Recognition of a head-to-tail connector complex protein by a minibinder

The target was a head-to-tail connector complex protein, or possibly one domain of it.

Target sequence: MLGEETVHARTSAGIDNRGREVPAGPEWPIENCSVFPLGGTELLDATRDGATSAVRVLAPITGGLTGDHELKVRGSWYRIVGDAIAYVDAEDPELSGYDLTCTRGRG

Its site comprised strands bearing both nonpolar and charged side chains, a short helical segment, and loops that included the amino terminus. An 88-residue minibinder met this surface mainly through its first two helices.

Starting binder: PSLEEIKEILFYGIIDMQPQPTLKSLMKIIKTMKKLKSKKEIIKYVKKLMKKDEEEFKELSKEISSEGLENAFNEAKKELEEEIKKLE

This is the structural model for those sequences.
């Protein structure tokens, strides 16, 4: 349904301060998202390298999203580019949300 | 197609006509689309948005002259018109 897609978030896997592998954190759902493909110019650049790996995600303000998180969108995990910055519309709170650029590897 | 499938198809088609839609603009369109209850209402709204996008593109073209941008706009518009025709 439009504007009602559920994506999942988790903390990315990494390396702790002792050089040990740390698995990704547990998944949690984020309801009422909207997912869009990124524009055609980026697709043209990506097809030279064989990748079609970017989406824009509009998510409700839920608190807790950061650049350390990744999103599962339609079965695939995407990295959030930069910081997860919330936009708050003071005149109409329903227009508030995260505006996320999300990528996954070259393909 | 279901009513929700129609909303998604036409929403993505209208977004393709817009080079860089803002968060606020997208949320307004989504909010409006969610309230619509029939195929006729959805198509009427999308046609209204297309007319607005053409007017805005015409104003943009006075300041920025780009064959590539114009071709992308016209291609997106043609594709959306074809989708609407399939649904009508």
């Amino acid at each position: 349904m439009l504007g009602e897609e559920t994506v999942h978030a988790r903390t990315s896997a990494g390396i702790d301060n002792r050089g040990r592998e740390v698995p990704a954190g547990p998944e949690w759902p984020i309801e009422n998202c909207s997912v869009f493909p990124l524009g055609g110019t980026e697709l043209l650049d990506a097809t030279r390298d064989g990748a079609t790996s970017a989406v824009r995600v509009l998510a409700p303000i839920t608190g807790g999203l950061t650049g350390d998180h990744e999103l599962k969108v339609r079965g695939s995990w995407y990295r959030i580019v930069g910081d997860a910055i919330a936009y708050v519309d003071a005149e109409d709170p329903e227009l508030s949300g995260y505006d996320l650029t999300c990528t996954r590897g070259r393909g | 197609p279901s009513l929700e499938e129609i909303k998604e198809i036409l929403f993505y088609g209208i977004i393709d006509m817009q080079p860089q839609p803002t968060l606020k603009s997208l949320m307004k369109i989504i909010k409006t689309m969610k309230k619509l209850k029939s195929k006729k209402e959805i198509i009427k709204y999308v046609k209204k948005l297309m007319k607005k996008d053409e007017e805005e593109f015409k104003e943009l073209s006075k300041e920025i002259s780009s064959e590539g941008l114009e071709n992308a706009f016209n291609e997106a518009k043609k594709e959306l018109e074809e989708e609407i025709k399939k649904l009508e």

All structures and binding effects described here were predicted by computation rather than measured in a laboratory. Each design was made from, and compared with, the best one so far, called the baseline. Replacements always refer to the binder.

1. Lys34Arg altered a second-helix lysine that lay against target Glu4 and formed a salt bridge with it. Carrying it, the binder was predicted to be weaker than the starting design, which remained the baseline. No reliable bound arrangement emerged, so the contacts could not explain why a replacement that kept the charge fared worse.

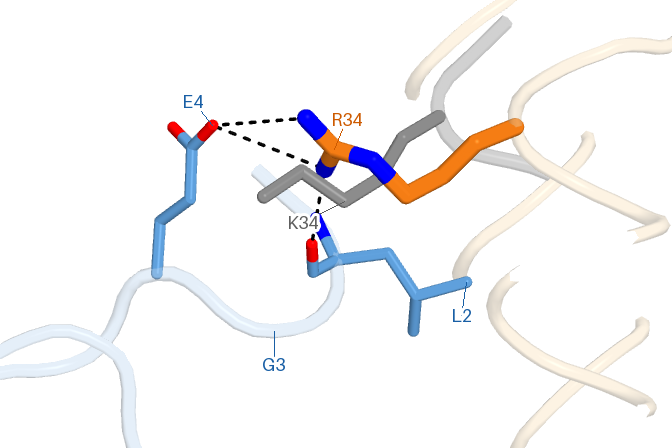
Lys34Arg is shown with the old side chain in gray, the new one in orange, and target Leu2, Gly3 and Glu4 in blue. Here and below, any dashes link polar atoms that lie close in one sampled model; some don't hold up in repeat predictions, and the text doesn't count them.

2. Met27Phe replaced a second-helix methionine resting on target Leu58 and Leu95. With this change, binding was expected to be better, and the design became the baseline. The ring kept both leucines and also reached target Ser96 and Gly97, probably filling this nonpolar patch more completely, although contacts elsewhere shifted too.

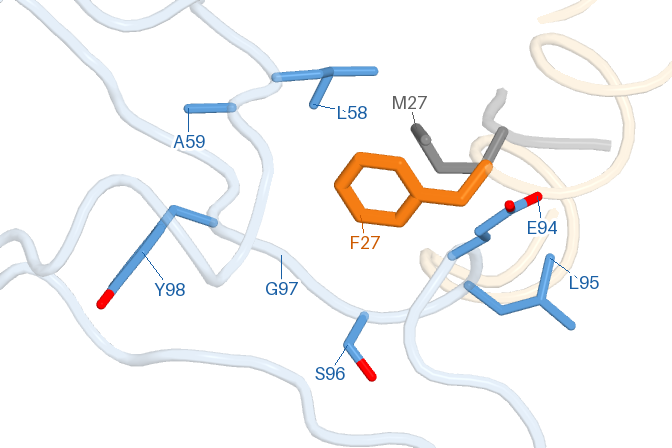
Met27Phe is shown with target Leu58, Leu95, Ser96 and Gly97.

3. Leu23Phe enlarged a second-helix residue that touched target Tyr87 and Asp99. Relative to the baseline, the binder was impaired in modelled binding, and leucine stayed. The complex could not be placed with confidence, so crowding by the ring was only a possible cause.

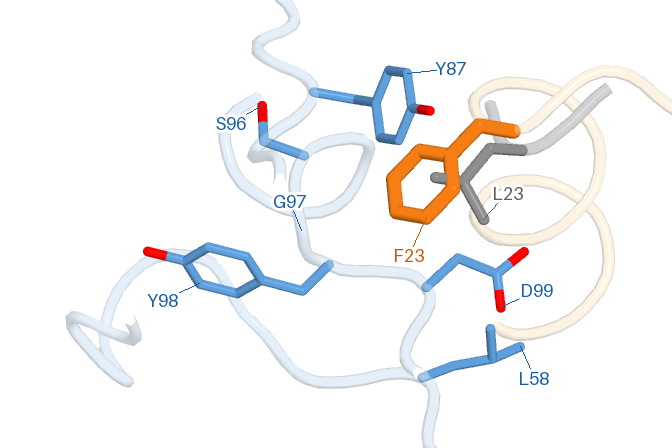
Leu23Phe is shown with target Leu58, Tyr87, Gly97 and Asp99.

4. Leu23Val shortened the same side chain beside target Tyr87 and Asp99. The replacement gave an improved predicted affinity and was carried forward. Valine reached both partners with less bulk, suggesting that space here was limited and a compact group let the helix settle more easily.

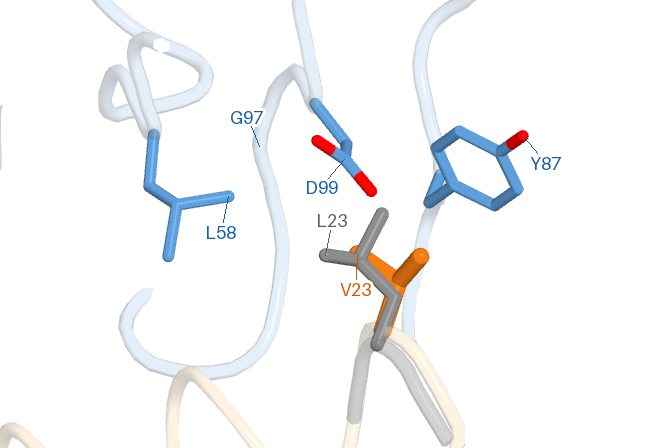
Leu23Val is shown with target Leu58, Tyr87, Gly97 and Asp99.

5. Ile15His changed a first-helix residue that only grazed target Arg56. The resulting binder was computed to be weaker than the baseline and was set aside. Histidine lay against the arginine and hydrogen-bonded to it, but binder Tyr12 lost target Phe36, and binder Val23 lost target Asp99. The local gain may have cost a better fit elsewhere.

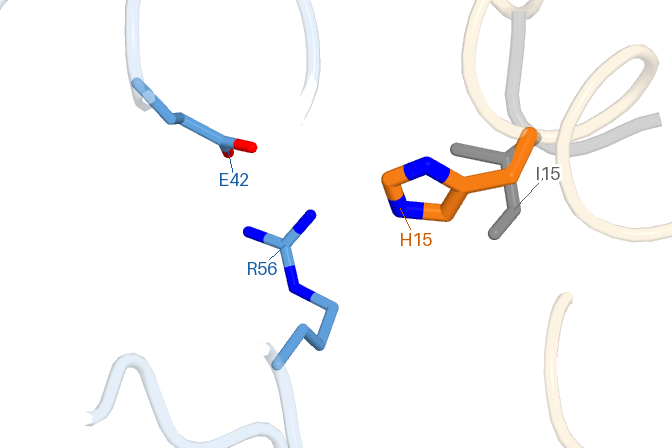
Ile15His is shown with target Glu42 and Arg56.

6. Glu4Tyr replaced a first-helix glutamate that touched target Met1 and sat near the like charge of target Glu4. With tyrosine, binding was expected to be comparable, and the baseline stood. The ring also rested on Met1, and removing the charge repulsion apparently brought little net benefit.

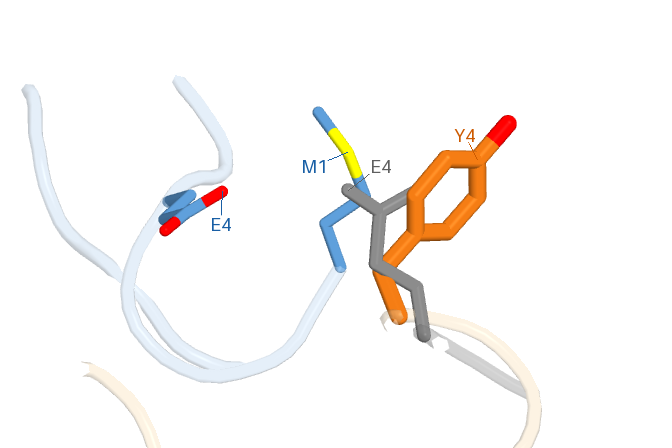
Glu4Tyr is shown with target Met1 and Glu4.

7. Glu4Val put a small nonpolar group in place of that glutamate, next to target Met1. The binder was essentially unchanged in predicted binding, so glutamate remained. Valine likewise touched Met1, implying that this contact depended little on side-chain size or charge.

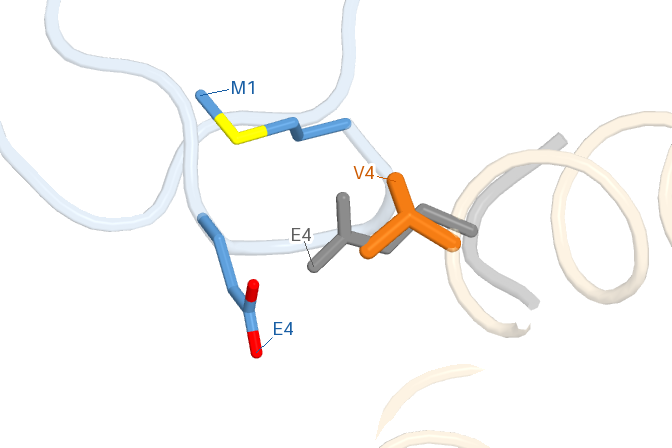
Glu4Val is shown with target Met1 and Glu4.

8. Asp16Asn+Lys24Arg changed both helices. Binder Asp16 had no lasting partner, whereas Lys24 touched target Leu95 and formed a salt bridge with target Asp89. Together, the replacements improved the computed affinity, and both entered the baseline. Asn16 remained unengaged, and Arg24 kept the salt bridge and leucine contact. Either arginine's broader charged group or the removal of a negative charge near an acidic target might have helped, but neither was tested alone.

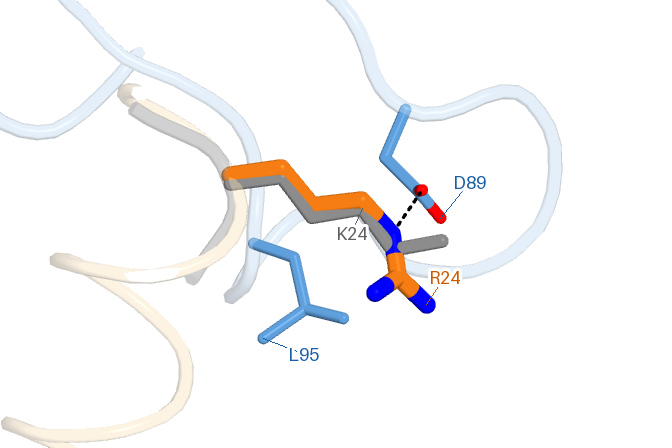
Lys24Arg is shown with target Asp89 and Leu95.

9. Tyr12Ile removed a first-helix ring that lay against target Phe36. Carrying isoleucine, the binder was predicted to bind much like the baseline, which was retained. The Phe36 contact persisted, so it apparently did not require an aromatic partner.

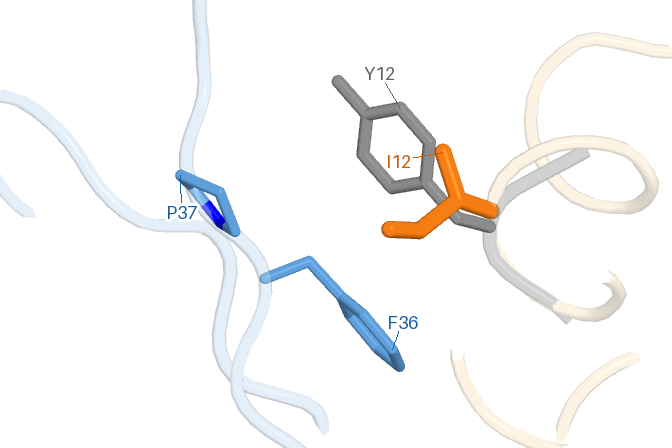
Tyr12Ile is shown with target Phe36 and Pro37.

10. Phe27Lys introduced a charge where the ring had touched target Leu58, Ala59, Leu95, Ser96 and Gly97. With this change, binding was expected to be far poorer, and phenylalanine stayed. Lysine kept only Leu95 and Ser96, and binder Glu8 lost its hold on target Met1. A flexible, charged chain probably covered the nonpolar patch badly and was costly to remove from water.

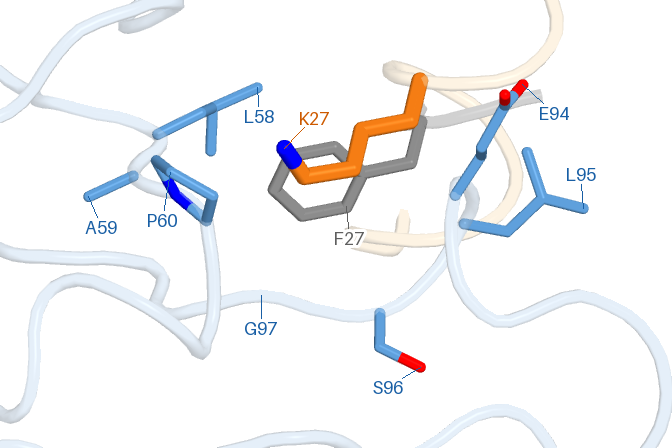
Phe27Lys is shown with target Leu58, Ala59, Leu95, Ser96 and Gly97.

11. Val23Tyr placed a large ring where valine met target Tyr87 and Asp99. The binder was severely impaired in modelled binding, and the design was dropped. Tyrosine kept both partners, but binder Arg24 lost target Leu95, and binder Phe27 lost target Ala59. The bulk seemed to displace its neighbors, consistent with the earlier phenylalanine result here.

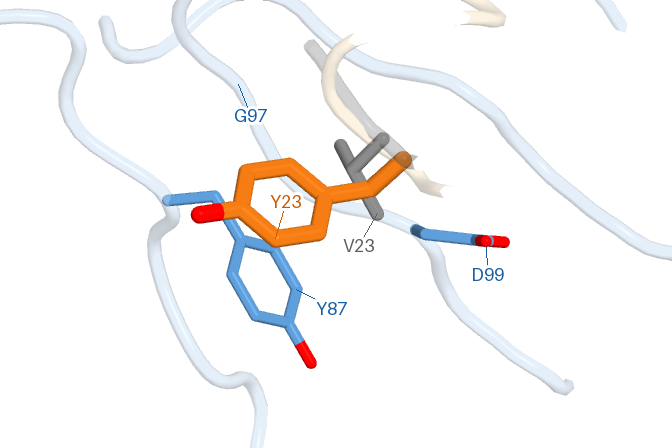
Val23Tyr is shown with target Tyr87, Gly97 and Asp99.

12. Phe11Ser exchanged a first-helix ring touching target Leu2, Phe36 and Leu58 for a small polar group. It gave an improved predicted affinity and joined the baseline. Serine kept Leu2 and Phe36. Binder Tyr12 and Ile15 gained contact with target Pro37 and Arg56, respectively, and binder Glu4 hydrogen-bonded to the backbone of target Leu2, though binder Glu8 lost contacts. Removing the ring may have let the helix seat more favorably.

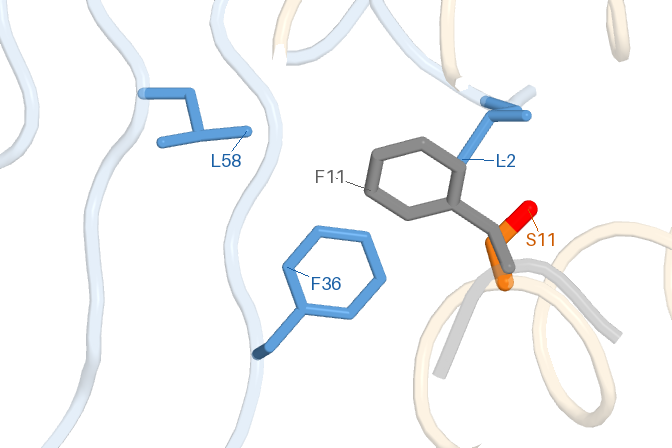
Phe11Ser is shown with target Leu2, Phe36 and Leu58.

13. Val23Phe+Arg24Trp introduced adjacent aromatic residues. The valine had touched target Tyr87 and Gly97, while the arginine had touched target Tyr87 and Leu95 and paired with Asp89. This binder was computed to be far weaker than the baseline, and neither replacement was kept. Neither new side chain held a steady contact. Excess bulk and the lost salt bridge were both plausible causes.

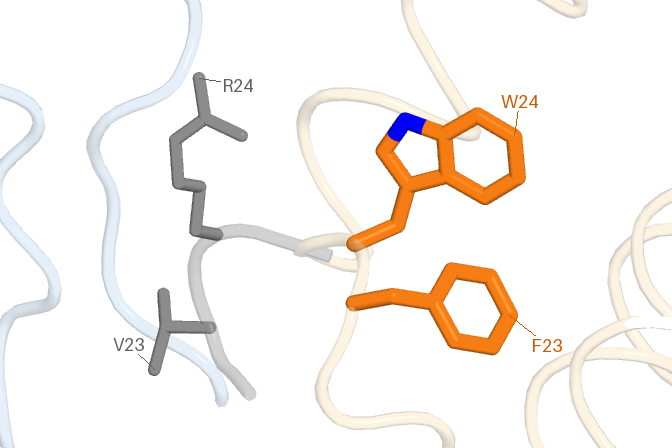
Val23Phe+Arg24Trp is shown with the old binder laid onto the new pose and no target residue near enough to draw.

14. Arg24Phe changed only the arginine that met target Tyr87, Asp89 and Leu95. With phenylalanine there, binding was expected to be much poorer, so arginine stayed. The ring touched the same residues and also target Val88, but could form no salt bridge. The added packing apparently did not compensate for depriving Asp89 of its positive partner.

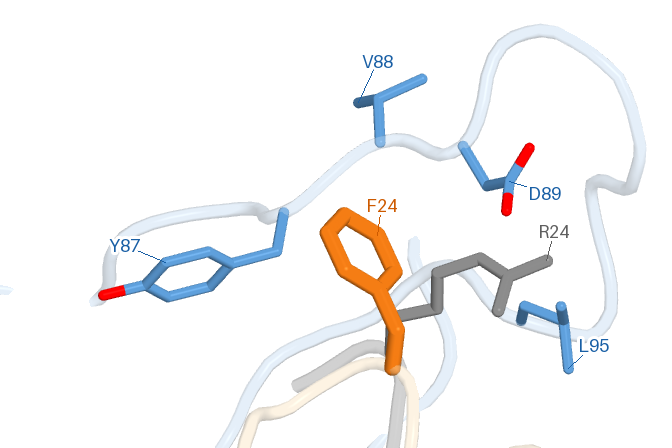
Arg24Phe is shown with target Tyr87, Val88, Asp89 and Leu95.

15. Glu8Asp shortened a first-helix residue that now only brushed target Met1, Leu2 and Phe36. The binder was about unchanged in predicted binding, and the baseline stood. Aspartate made equally faint contacts, which suggested that little depended on the reach of this side chain.

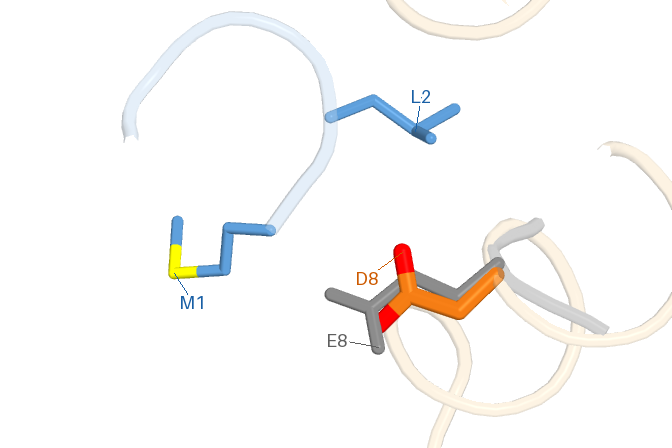
Glu8Asp is shown with target Met1 and Leu2.

16. Met33Phe replaced a second-helix methionine lying against target Leu2. It greatly compromised the computed affinity and was not adopted. The ring still touched Leu2, but binder Glu4 lost its hydrogen bond to that residue's backbone, and more distant contacts were rearranged. A rigid ring may have shifted the binder where flexible methionine could adapt.

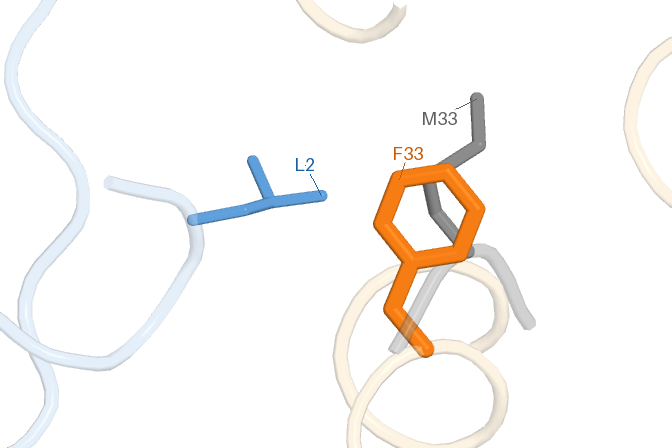
Met33Phe is shown with target Leu2.

17. Tyr12Arg replaced the tyrosine that now rested on target Phe36 and Pro37. Carrying arginine, the binder was predicted to bind about as well as the baseline, and tyrosine was retained. Arginine kept both contacts and added a hydrogen bond to the Pro37 backbone, which perhaps only replaced bonds to water.

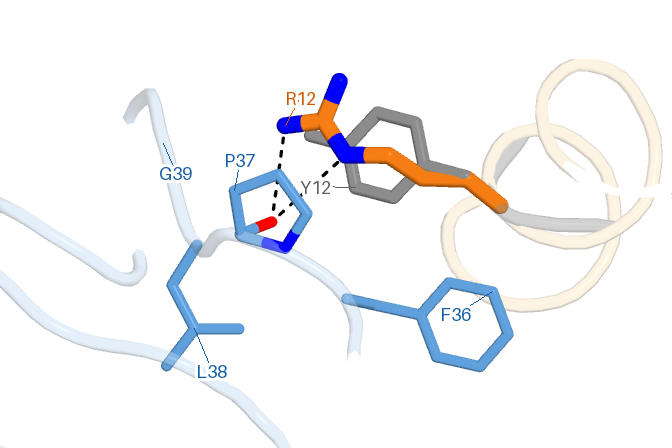
Tyr12Arg is shown with target Phe36, Pro37, Leu38 and Gly39.

The best binder overall was design 12, which carried Phe11Ser+Asp16Asn+Leu23Val+Lys24Arg+Met27Phe. Its interface was modelled with confidence, and its predicted binding was far better than that of the starting design.

Final binder: PSLEEIKEILSYGIINMQPQPTVRSLFKIIKTMKKLKSKKEIIKYVKKLMKKDEEEFKELSKEISSEGLENAFNEAKKELEEEIKKLE

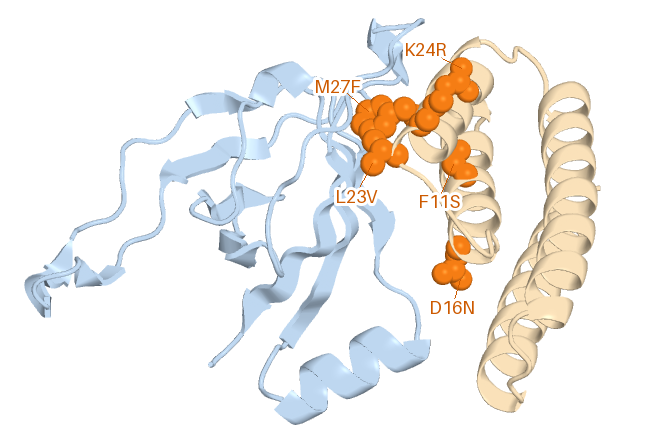
The final complex is shown with the target in pale blue, the binder in pale orange, and side chains that differ from the start as orange spheres.

On the binder's second helix, the predictions favored an aromatic ring at position 27 over target Leu58 and Leu95, a compact nonpolar residue at 23 beside target Tyr87, and a positive charge at 24 facing target Asp89. They preferred methionine to phenylalanine at 33, against target Leu2, and lysine to arginine at 34, opposite target Glu4. Binder Leu26, Lys28 and Ile30 added packing, and Lys31 paired with target Asp92 and Glu94, although these positions were never varied.

On the first helix, the predictions favored small serine over phenylalanine at 11 and isoleucine over histidine at 15, while positions 4, 8 and 12 tolerated the replacements tried. The changes they most disfavored lay on the second helix: rings at 23, 24 or 33, and lysine at 27. Overall, they favored side chains matched to the local space and charge, since an added contact or hydrogen bond did not by itself ensure better predicted binding.